The target is a DUF6894 domain-containing protein from Rhizobium, possibly a single domain of it.

Target sequence: MVMTRFYFHIRHGDQVERDLEGIEFPSVQAAEQEALKAAREMVAELVMQGQRIQDKIFEIDDEDGNRVLAVPFLSTVID

Starting nanobody, numbered sequentially along the chain: QVQLQESGGGLVQAGGSLRLSCAASGNIASIFGFGWYRQAPGKEREFVAAIYSGGATSYADSVKGRFTISRDNAKNTVYLQMNSLKPEDTAVYYCASPSGKYWGQGTQVTVSS

Modelled complex:
């Protein structure tokens, strides 16, 4: 199984918090599942703290810097 | 506004084990996860392990199979279980966010022969 490293950058407006290390996954689909789980966990923590859900987006790049996914945090609360 | 505090470092014989802890406080909802880094004297800081908010983990090749990262969400604490320690694991170990934005002050691990 070939593993590819993906970088989970977080955009909030004009600001991007870069993921310096990345995570290896066997596929883009596996990286997407991690992004969805992480967004749900982070949104849940905001709710537990009584904070507003921020309009943040995971912008996921591969090792070559190609954007392969974007997962808005708000998409985890619409379904 | 996240504070990270490491503990659990110390002196251990080669082949031994230590467990490091990183307690997180403040606006922890703003970070994607936790990582461990280390810096030996005269060397660059290097990545050791990370655990992300979705549960995925990542390890440096030099520690795979020997170190295990885990987290206790109820305590906002991340652990690094270090087994089969070698003298080359001697370093100051830092807890940090994956973005490098938040860092702890470090805990010394010394592995003697």
């Amino acid at each position: 199984m070939v593993m590819t490293r993906f970088y989970f950058h977080i955009r909030h407006g004009d600001q991007v918090e870069r993921d310096l290390e990345g995570i290896e996954f066997p596929s883009v689909q596996a990286a997407e599942q991690e992004a969805l789980k992480a967004a749900r966990e982070m949104v849940a923590e905001l709710v537990m703290q009584g904070q507003r859900i921020q309009d943040k987006i995971f912008e996921i790049d591969d090792e070559d810097g190609n954007r392969v996914l974007a997962v808005p945090f708000l998409s985890t609360v619409i379904d | 506004q996240v504070q990270l505090q490491e503990s659990g470092g110390g002196l251990v014989q080669a082949g031994g084990s230590l467990r490091l802890s990183c307690a997180a406080s403040g606006n922890i909802a703003s970070i994607f996860g936790f990582g461990w880094y280390r810096q030996a004297p005269g060397k660059e800081r290097e990545f050791v392990a990370a655990i992300y908010s979705g549960g995925a983990t990542s390890y440096a090749d030099s520690v795979k199979g020997r170190f295990t990262i885990s987290r206790d969400n109820a305590k906002n604490t991340v652990y690094l279980q270090m087994n089969s320690l070698k003298p080359e694991d001697t370093a100051v170990y830092y807890c940090a966010s994956p973005s490098g934005k938040y860092w702890g002050q470090g805990t010394q691990v010394t592995v003697s022969s």

All structures here were predicted, and every verdict on binding was computed from them rather than measured.

## Mutant 1: Phe34

The first mutant had methionine in place of Phe34, a nanobody CDR1 residue with no steady target contact. Its predicted grip on the target was far looser than the starting design's. No reliable binding pose emerged, and the contacts offered no explanation. The starting nanobody remained the working design.

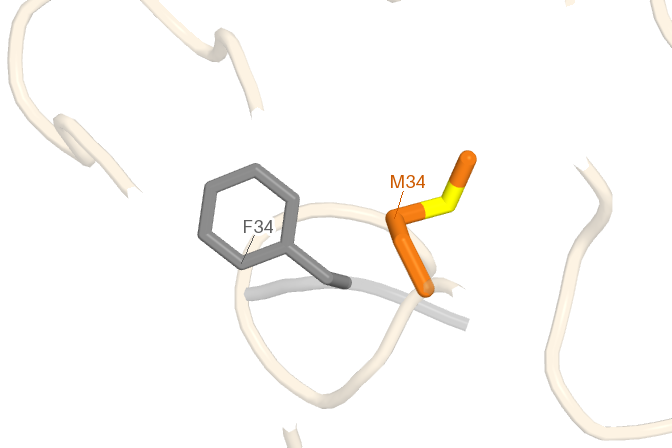
Methionine in place of Phe34, with the old side chain gray and the new one orange; target residues, blue in these close-ups, are too distant to appear. The close-ups each come from a single predicted structure, whose polar contacts are dashed; a bond that most other predictions lack is treated as absent in the text.

## Mutant 2: Ser53

Next came proline in place of Ser53, which rested against the target's helical Ala38 from CDR2. When this substitution entered the working design, predicted binding declined sharply. The model could not place the mutant with confidence. Proline restricts the backbone and lacks an amide hydrogen, so it may have distorted the loop.

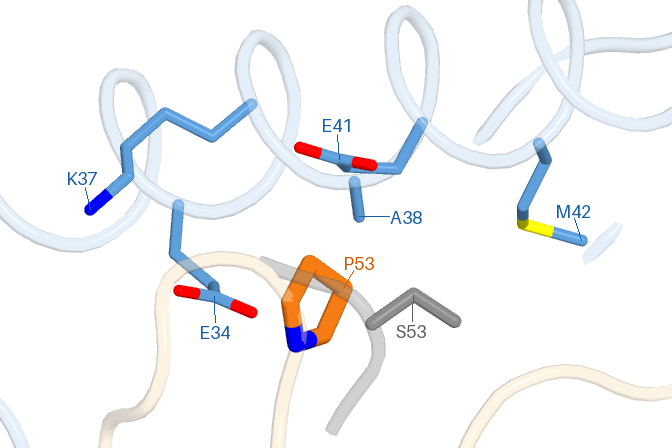
Proline in place of Ser53, overlaid on the earlier pose, near target Glu34, Lys37, Ala38, Glu41 and Met42.

## Mutant 3: Tyr52

In CDR2, Tyr52 lay against the target's Ile23 and hydrogen-bonded to the backbone of Gly22. With phenylalanine in its place, expected affinity fell, and the pose became uncertain. Phenylalanine keeps the ring but lacks the hydroxyl, suggesting that the polar tip helped in this design.

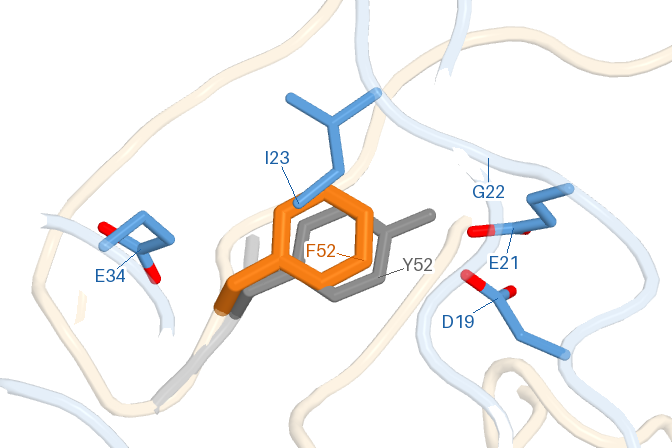
Phenylalanine in place of Tyr52, near target Asp19, Glu21, Gly22, Ile23 and Glu34.

## Mutant 4: Ser53 and Gly55

This mutant combined proline in place of Ser53, beside target Ala38, with phenylalanine in place of Gly55, which only grazed target Glu34. Its modelled grip was much looser, with no dependable pose. Proline alone had already done similar damage, so little could be learned about the phenylalanine.

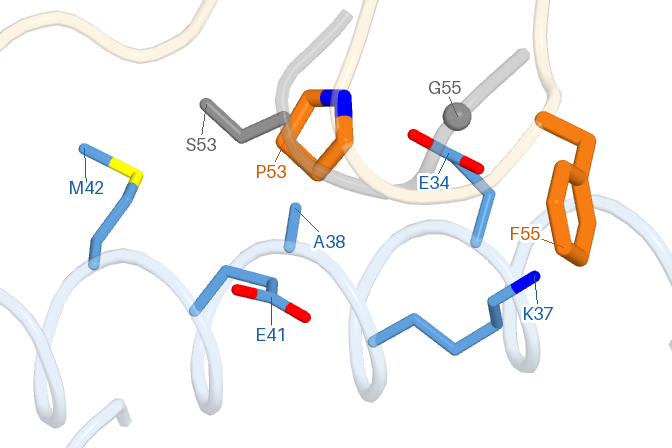
Proline at 53 and phenylalanine at 55, overlaid on the earlier pose, near target Glu34, Lys37, Ala38, Glu41 and Met42.

## Mutant 5: Gly54 and Ser99

Glutamine went in place of Gly54, whose CDR2 backbone hydrogen-bonded to target Glu34. Threonine went in place of Ser99, which touched and hydrogen-bonded to target Glu17 from CDR3. With both introduced, predicted binding declined steeply and no trustworthy pose was found. Added bulk could have disturbed either contact, but the two effects could not be separated.

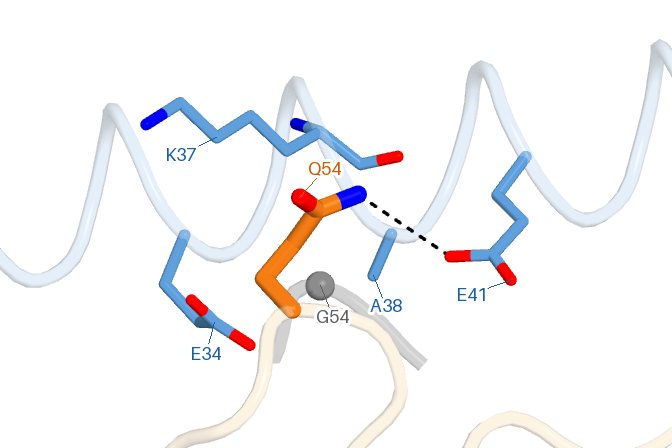
Glutamine in place of Gly54, near target Glu34, Lys37, Ala38 and Glu41.

## Mutant 6: Ala29 and Pro98

Here histidine stood in place of Ala29, which leaned on the target's helical Glu45 and Leu46 from CDR1. Serine stood in place of Pro98, which made a backbone-to-backbone hydrogen bond from CDR3 to target Leu20. Expected affinity rose greatly, and this became the working design.

Both new residues kept their predecessors' contacts, while nanobody Tyr52 lost its bond to target Gly22. The contacts therefore did not explain the gain. Histidine might have covered more of the helix, or serine might have relaxed CDR3, but neither was tested alone.

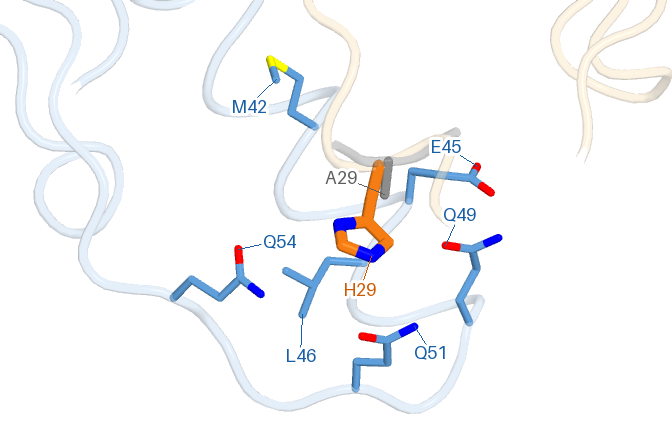
Histidine in place of Ala29, near target Met42, Glu45, Leu46, Gln49, Gln51 and Gln54.

## Mutant 7: Gly54

Serine was tried in place of Gly54, the CDR2 residue whose backbone bonded to target Glu34. The mutant's predicted grip was far looser than the working design's.

Ser54 hydrogen-bonded to target Glu34 and touched Lys37 and Ala38, and nanobody Tyr52 regained its bond to target Gly22. However, nanobody Phe32 traded target Ile23 for Ile10, while Tyr37 and Ala56 lost their packing against target Glu21 and Phe25, respectively. Even a small side chain here apparently shifted how the nanobody sat.

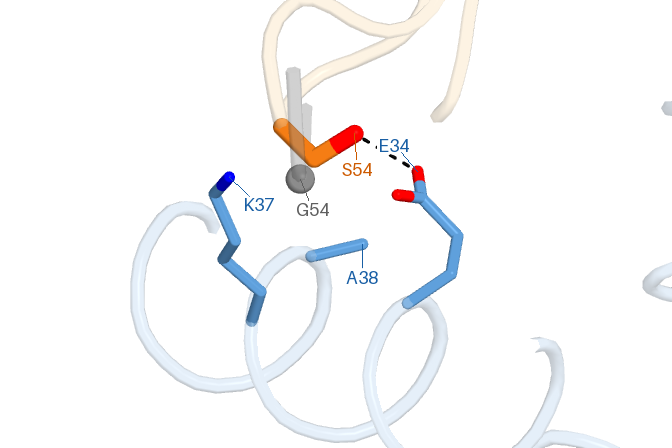
Serine in place of Gly54, near target Glu34, Lys37 and Ala38.

## Mutant 8: Phe34

Methionine in place of Phe34, still without a steady target contact, was now tested alongside His29 and Ser98. When it was introduced, predicted binding improved, and the mutant became the working design.

Met34 made no lasting contact either, but the backbone of nanobody His29 gained a hydrogen bond to target Gln49. The effect was probably indirect, through the seating of CDR1. The same substitution had been very damaging in the starting design, so its value depended on the surrounding sequence.

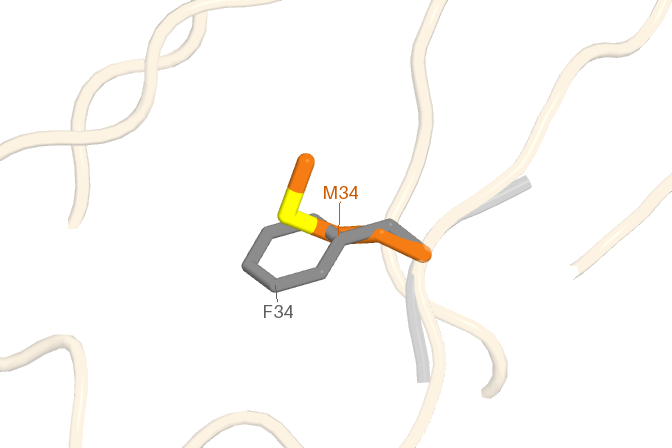
Methionine in place of Phe34, with no target residue near enough to show.

## Mutant 9: Gly100

In CDR3, Gly100 just brushed the target's Leu20. With serine in its place, expected affinity fell sharply, and the model settled on no convincing pose. So slight a contact explained little, though the loop may have needed a backbone shape that glycine adopts most easily.

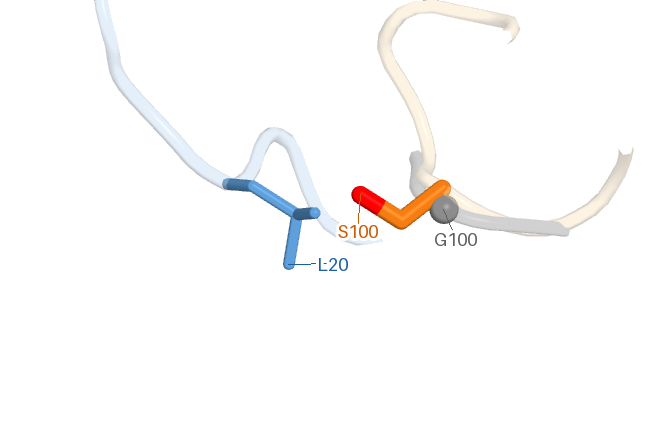
Serine in place of Gly100, overlaid on the earlier pose, beside target Leu20.

## Mutant 10: Asn27 and Tyr52

This mutant had leucine in place of Asn27, a CDR1 residue skimming target Gln49 and Gln51, and threonine in place of Tyr52, which covered target Ile23. Its modelled grip was much looser and its pose unresolved. Leucine's side chain cannot hydrogen-bond to glutamines, and threonine offers far less surface than tyrosine, so either could have contributed.

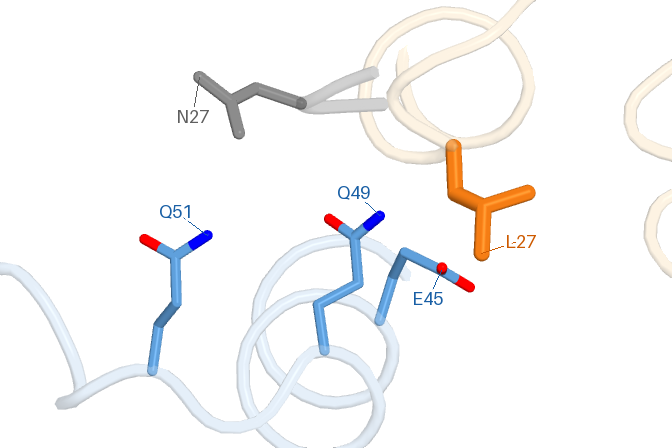
Leucine in place of Asn27, overlaid on the earlier pose, near target Glu45, Gln49 and Gln51.

## Mutant 11: Ser53 and Ser58

Two CDR2 substitutions came together: alanine in place of Ser53, against target Ala38, and asparagine in place of Ser58, which hardly reached target Gly22 and Ile23. When they were introduced, predicted binding improved, and both were carried into the working design.

Ala53 stayed against target Ala38, Asn58 hydrogen-bonded to the backbone of target Gly22, and nanobody Ala56 gained contact with target Ile23. A methyl group plausibly suited the nonpolar Ala38, and asparagine had more reach than serine, but the credit could not be divided.

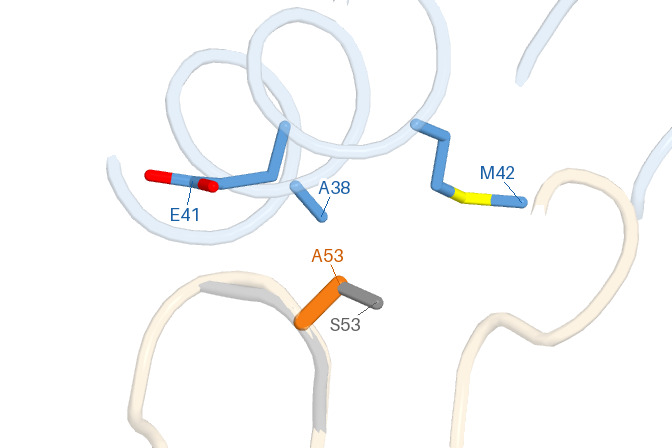
Alanine in place of Ser53, near target Ala38, Glu41 and Met42.

## Mutant 12: Asn27 and Tyr52

Leucine went in place of Asn27, by now hydrogen-bonded to target Gln51, and histidine in place of Tyr52, which lay on target Ile23. With this pair, expected affinity dropped a long way.

His52 still touched target Ile23, but Leu27 found no stable partner. Nanobody Gly26 and His29 lost their backbone bonds to target Gln49, and Phe32 lost target Ile23. The polar network around CDR1 seemed to unravel, though either substitution could have been responsible.

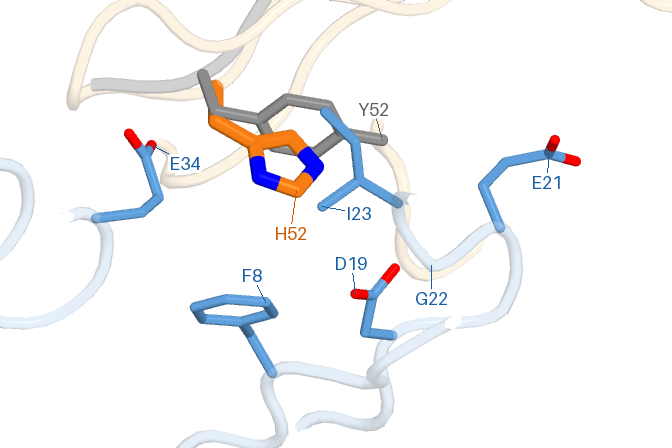
Histidine in place of Tyr52, near target Phe8, Asp19, Glu21, Gly22, Ile23 and Glu34.

## Mutant 13: Tyr52

Serine in place of Tyr52 removed the ring lying on target Ile23. The mutant's predicted grip was far looser.

Ser52 hydrogen-bonded to target Glu34, and nanobody Gly54 to target Lys37. Meanwhile, nanobody Asn27 and His29 lost their hold on target Gln51, and His29 its backbone bond to Gln49. New polar contacts apparently could not replace a large ring on a hydrophobic residue.

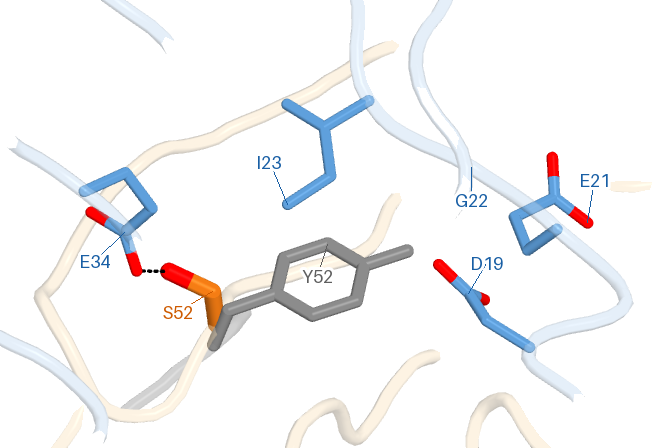
Serine in place of Tyr52, near target Asp19, Glu21, Gly22, Ile23 and Glu34.

## Mutant 14: Gly54

Histidine was tested in place of Gly54, again the CDR2 backbone partner of target Glu34. When it was introduced, computed binding declined sharply.

His54 touched target Glu34 and Lys37, and its backbone bonded to Glu41. Nanobody His29 and Tyr52 gained hydrogen bonds to target Gln49 and Gly22, respectively, but CDR1 lost two backbone bonds to target Gln49 and Asn27's bond to Gln51. As with serine, a side chain here seemed to displace contacts well beyond the turn.

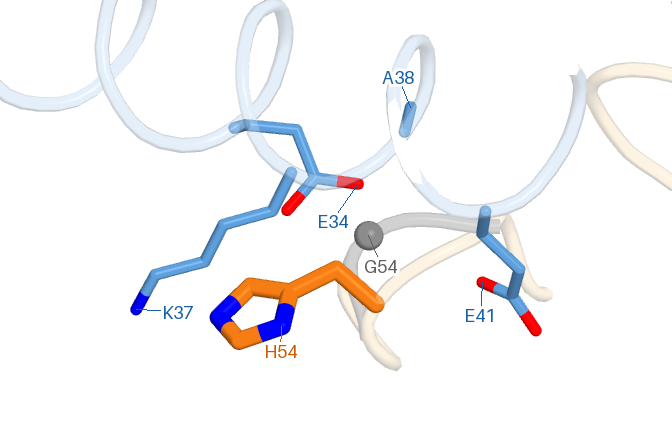
Histidine in place of Gly54, near target Glu34, Lys37, Ala38 and Glu41.

## Mutant 15: Gly26

The backbone of Gly26, in CDR1, hydrogen-bonded to target Gln49. With methionine in its place, expected affinity fell steeply.

Met26 had no steady contact. Nanobody Asn27 switched from target Gln51 to Glu45, while Ile28 and His29 lost their packing against target Glu45 and Leu46, respectively. Glycine's flexibility probably let this loop lie properly along the helix.

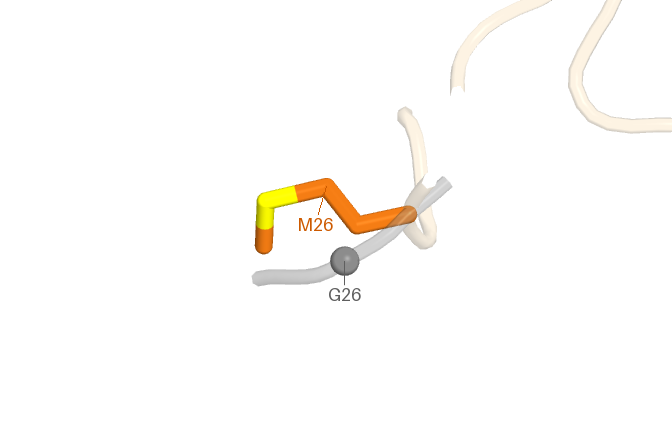
Methionine in place of Gly26, with no target residue within drawing range.

## Mutant 16: Ala53

Glycine in place of Ala53 deleted the methyl group resting on target Ala38. The mutant's modelled grip was much looser.

Gly53 only skimmed target Glu34, Ala38 and Glu41. Nanobody Asn27 and His29 also lost contacts with target Gln51, and His29 its backbone bond to Gln49. The methyl had likely filled a small space and steadied the loop.

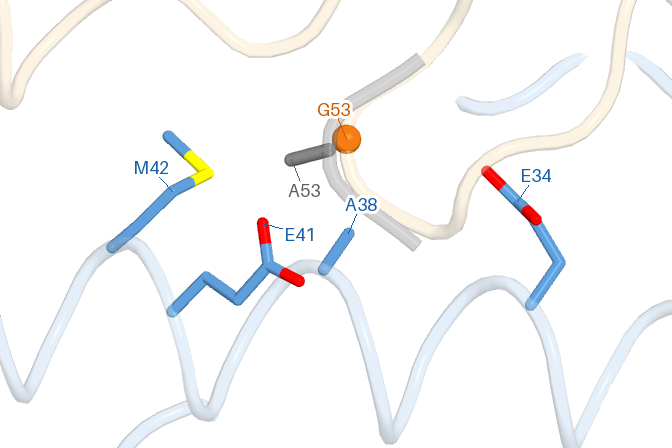
Glycine in place of Ala53, near target Glu34, Ala38, Glu41 and Met42.

## Mutant 17: Ala53

Arginine in place of Ala53 put a long, charged side chain beside target Ala38. When it was introduced, predicted binding held about steady, and the working design kept alanine.

Arg53 lay against target Ala38, Glu41 and Met42, and nanobody Arg71 gained a salt bridge to target Glu41. The same CDR1 contacts were lost as with glycine, so the added packing and charge pairing may have just offset those losses.

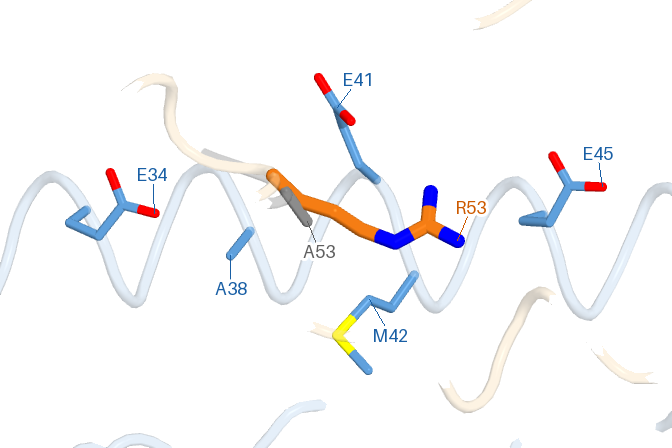
Arginine in place of Ala53, near target Glu34, Ala38, Glu41, Met42 and Glu45.

## Mutant 18: Asn27 and Asn58

This mutant had lysine in place of Asn27, which bonded to target Gln51, and arginine in place of Asn58, which bonded to the backbone of target Gly22. With both, expected affinity fell sharply.

Lys27 made no steady contact, and nanobody His29 lost its bonds to target Gln49 and Gln51. Arg58 formed a salt bridge with target Glu21 but also approached the target's positive Arg5. Repulsion and the weakened CDR1 network were both plausible causes.

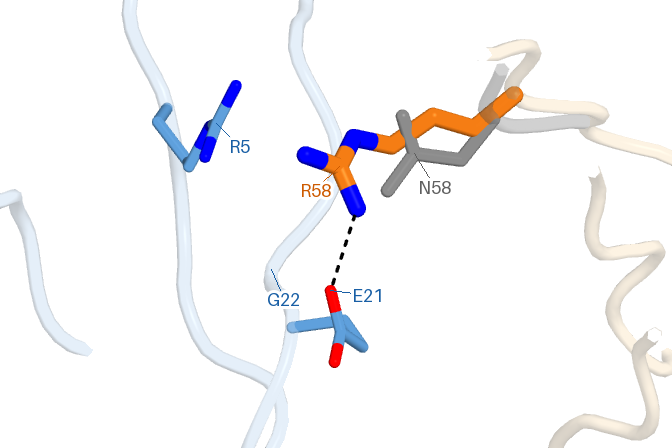
Arginine in place of Asn58, near target Arg5, Glu21 and Gly22.

## What the target wants from a binder

The best design was mutant 11, carrying His29, Met34, Ala53, Asn58 and Ser98. It had a confidently modelled interface and was predicted to bind far better than the start.

Final sequence: QVQLQESGGGLVQAGGSLRLSCAASGNIHSIFGMGWYRQAPGKEREFVAAIYAGGATNYADSVKGRFTISRDNAKNTVYLQMNSLKPEDTAVYYCASSSGKYWGQGTQVTVSS

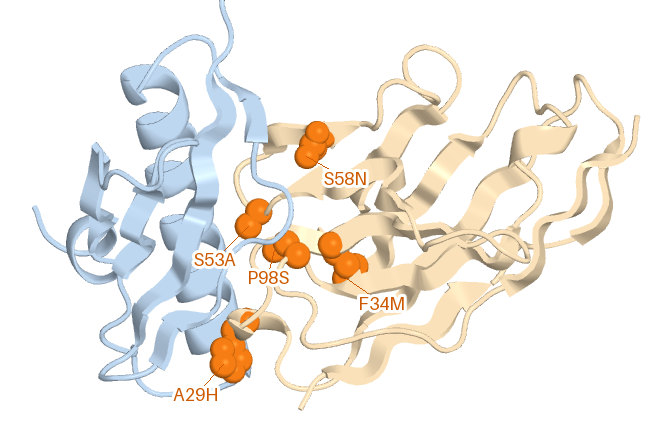
The final complex, with the target pale blue, the nanobody pale orange and side chains that differ from the start as orange spheres.

The predictions favored a hydrophobic center. Nanobody Phe32, never varied, packed against target Phe8, Ile23, Ala38, Met42 and Phe58. Beside it, tyrosine at 52 covered target Ile23 and outperformed every replacement. Position 53 needed a side chain against target Ala38: alanine served and arginine was tolerated, whereas glycine and proline were not.

Polar contacts surrounded that center. In CDR1, Gly26, Asn27 and His29 bonded to target Gln49 and Gln51, with Ile28 and His29 resting on the helix. In CDR2, the backbone of Gly54 through Ala56 held target Glu34, and Asn58 reached target Gly22. Framework Tyr37 and Phe47 met target Glu21, while in CDR3 the Ser98 backbone paired with target Leu20 and Lys101 formed a salt bridge with target Glu17.

The predictions argued for keeping glycine at 26, 54 and 100 and, less firmly, neutral amides at 27 and 58, with caution about positive charge near target Arg5. They favored Met34 only once His29 and Ser98 were present, and they seldom rewarded a new contact that came at the cost of the CDR1 network.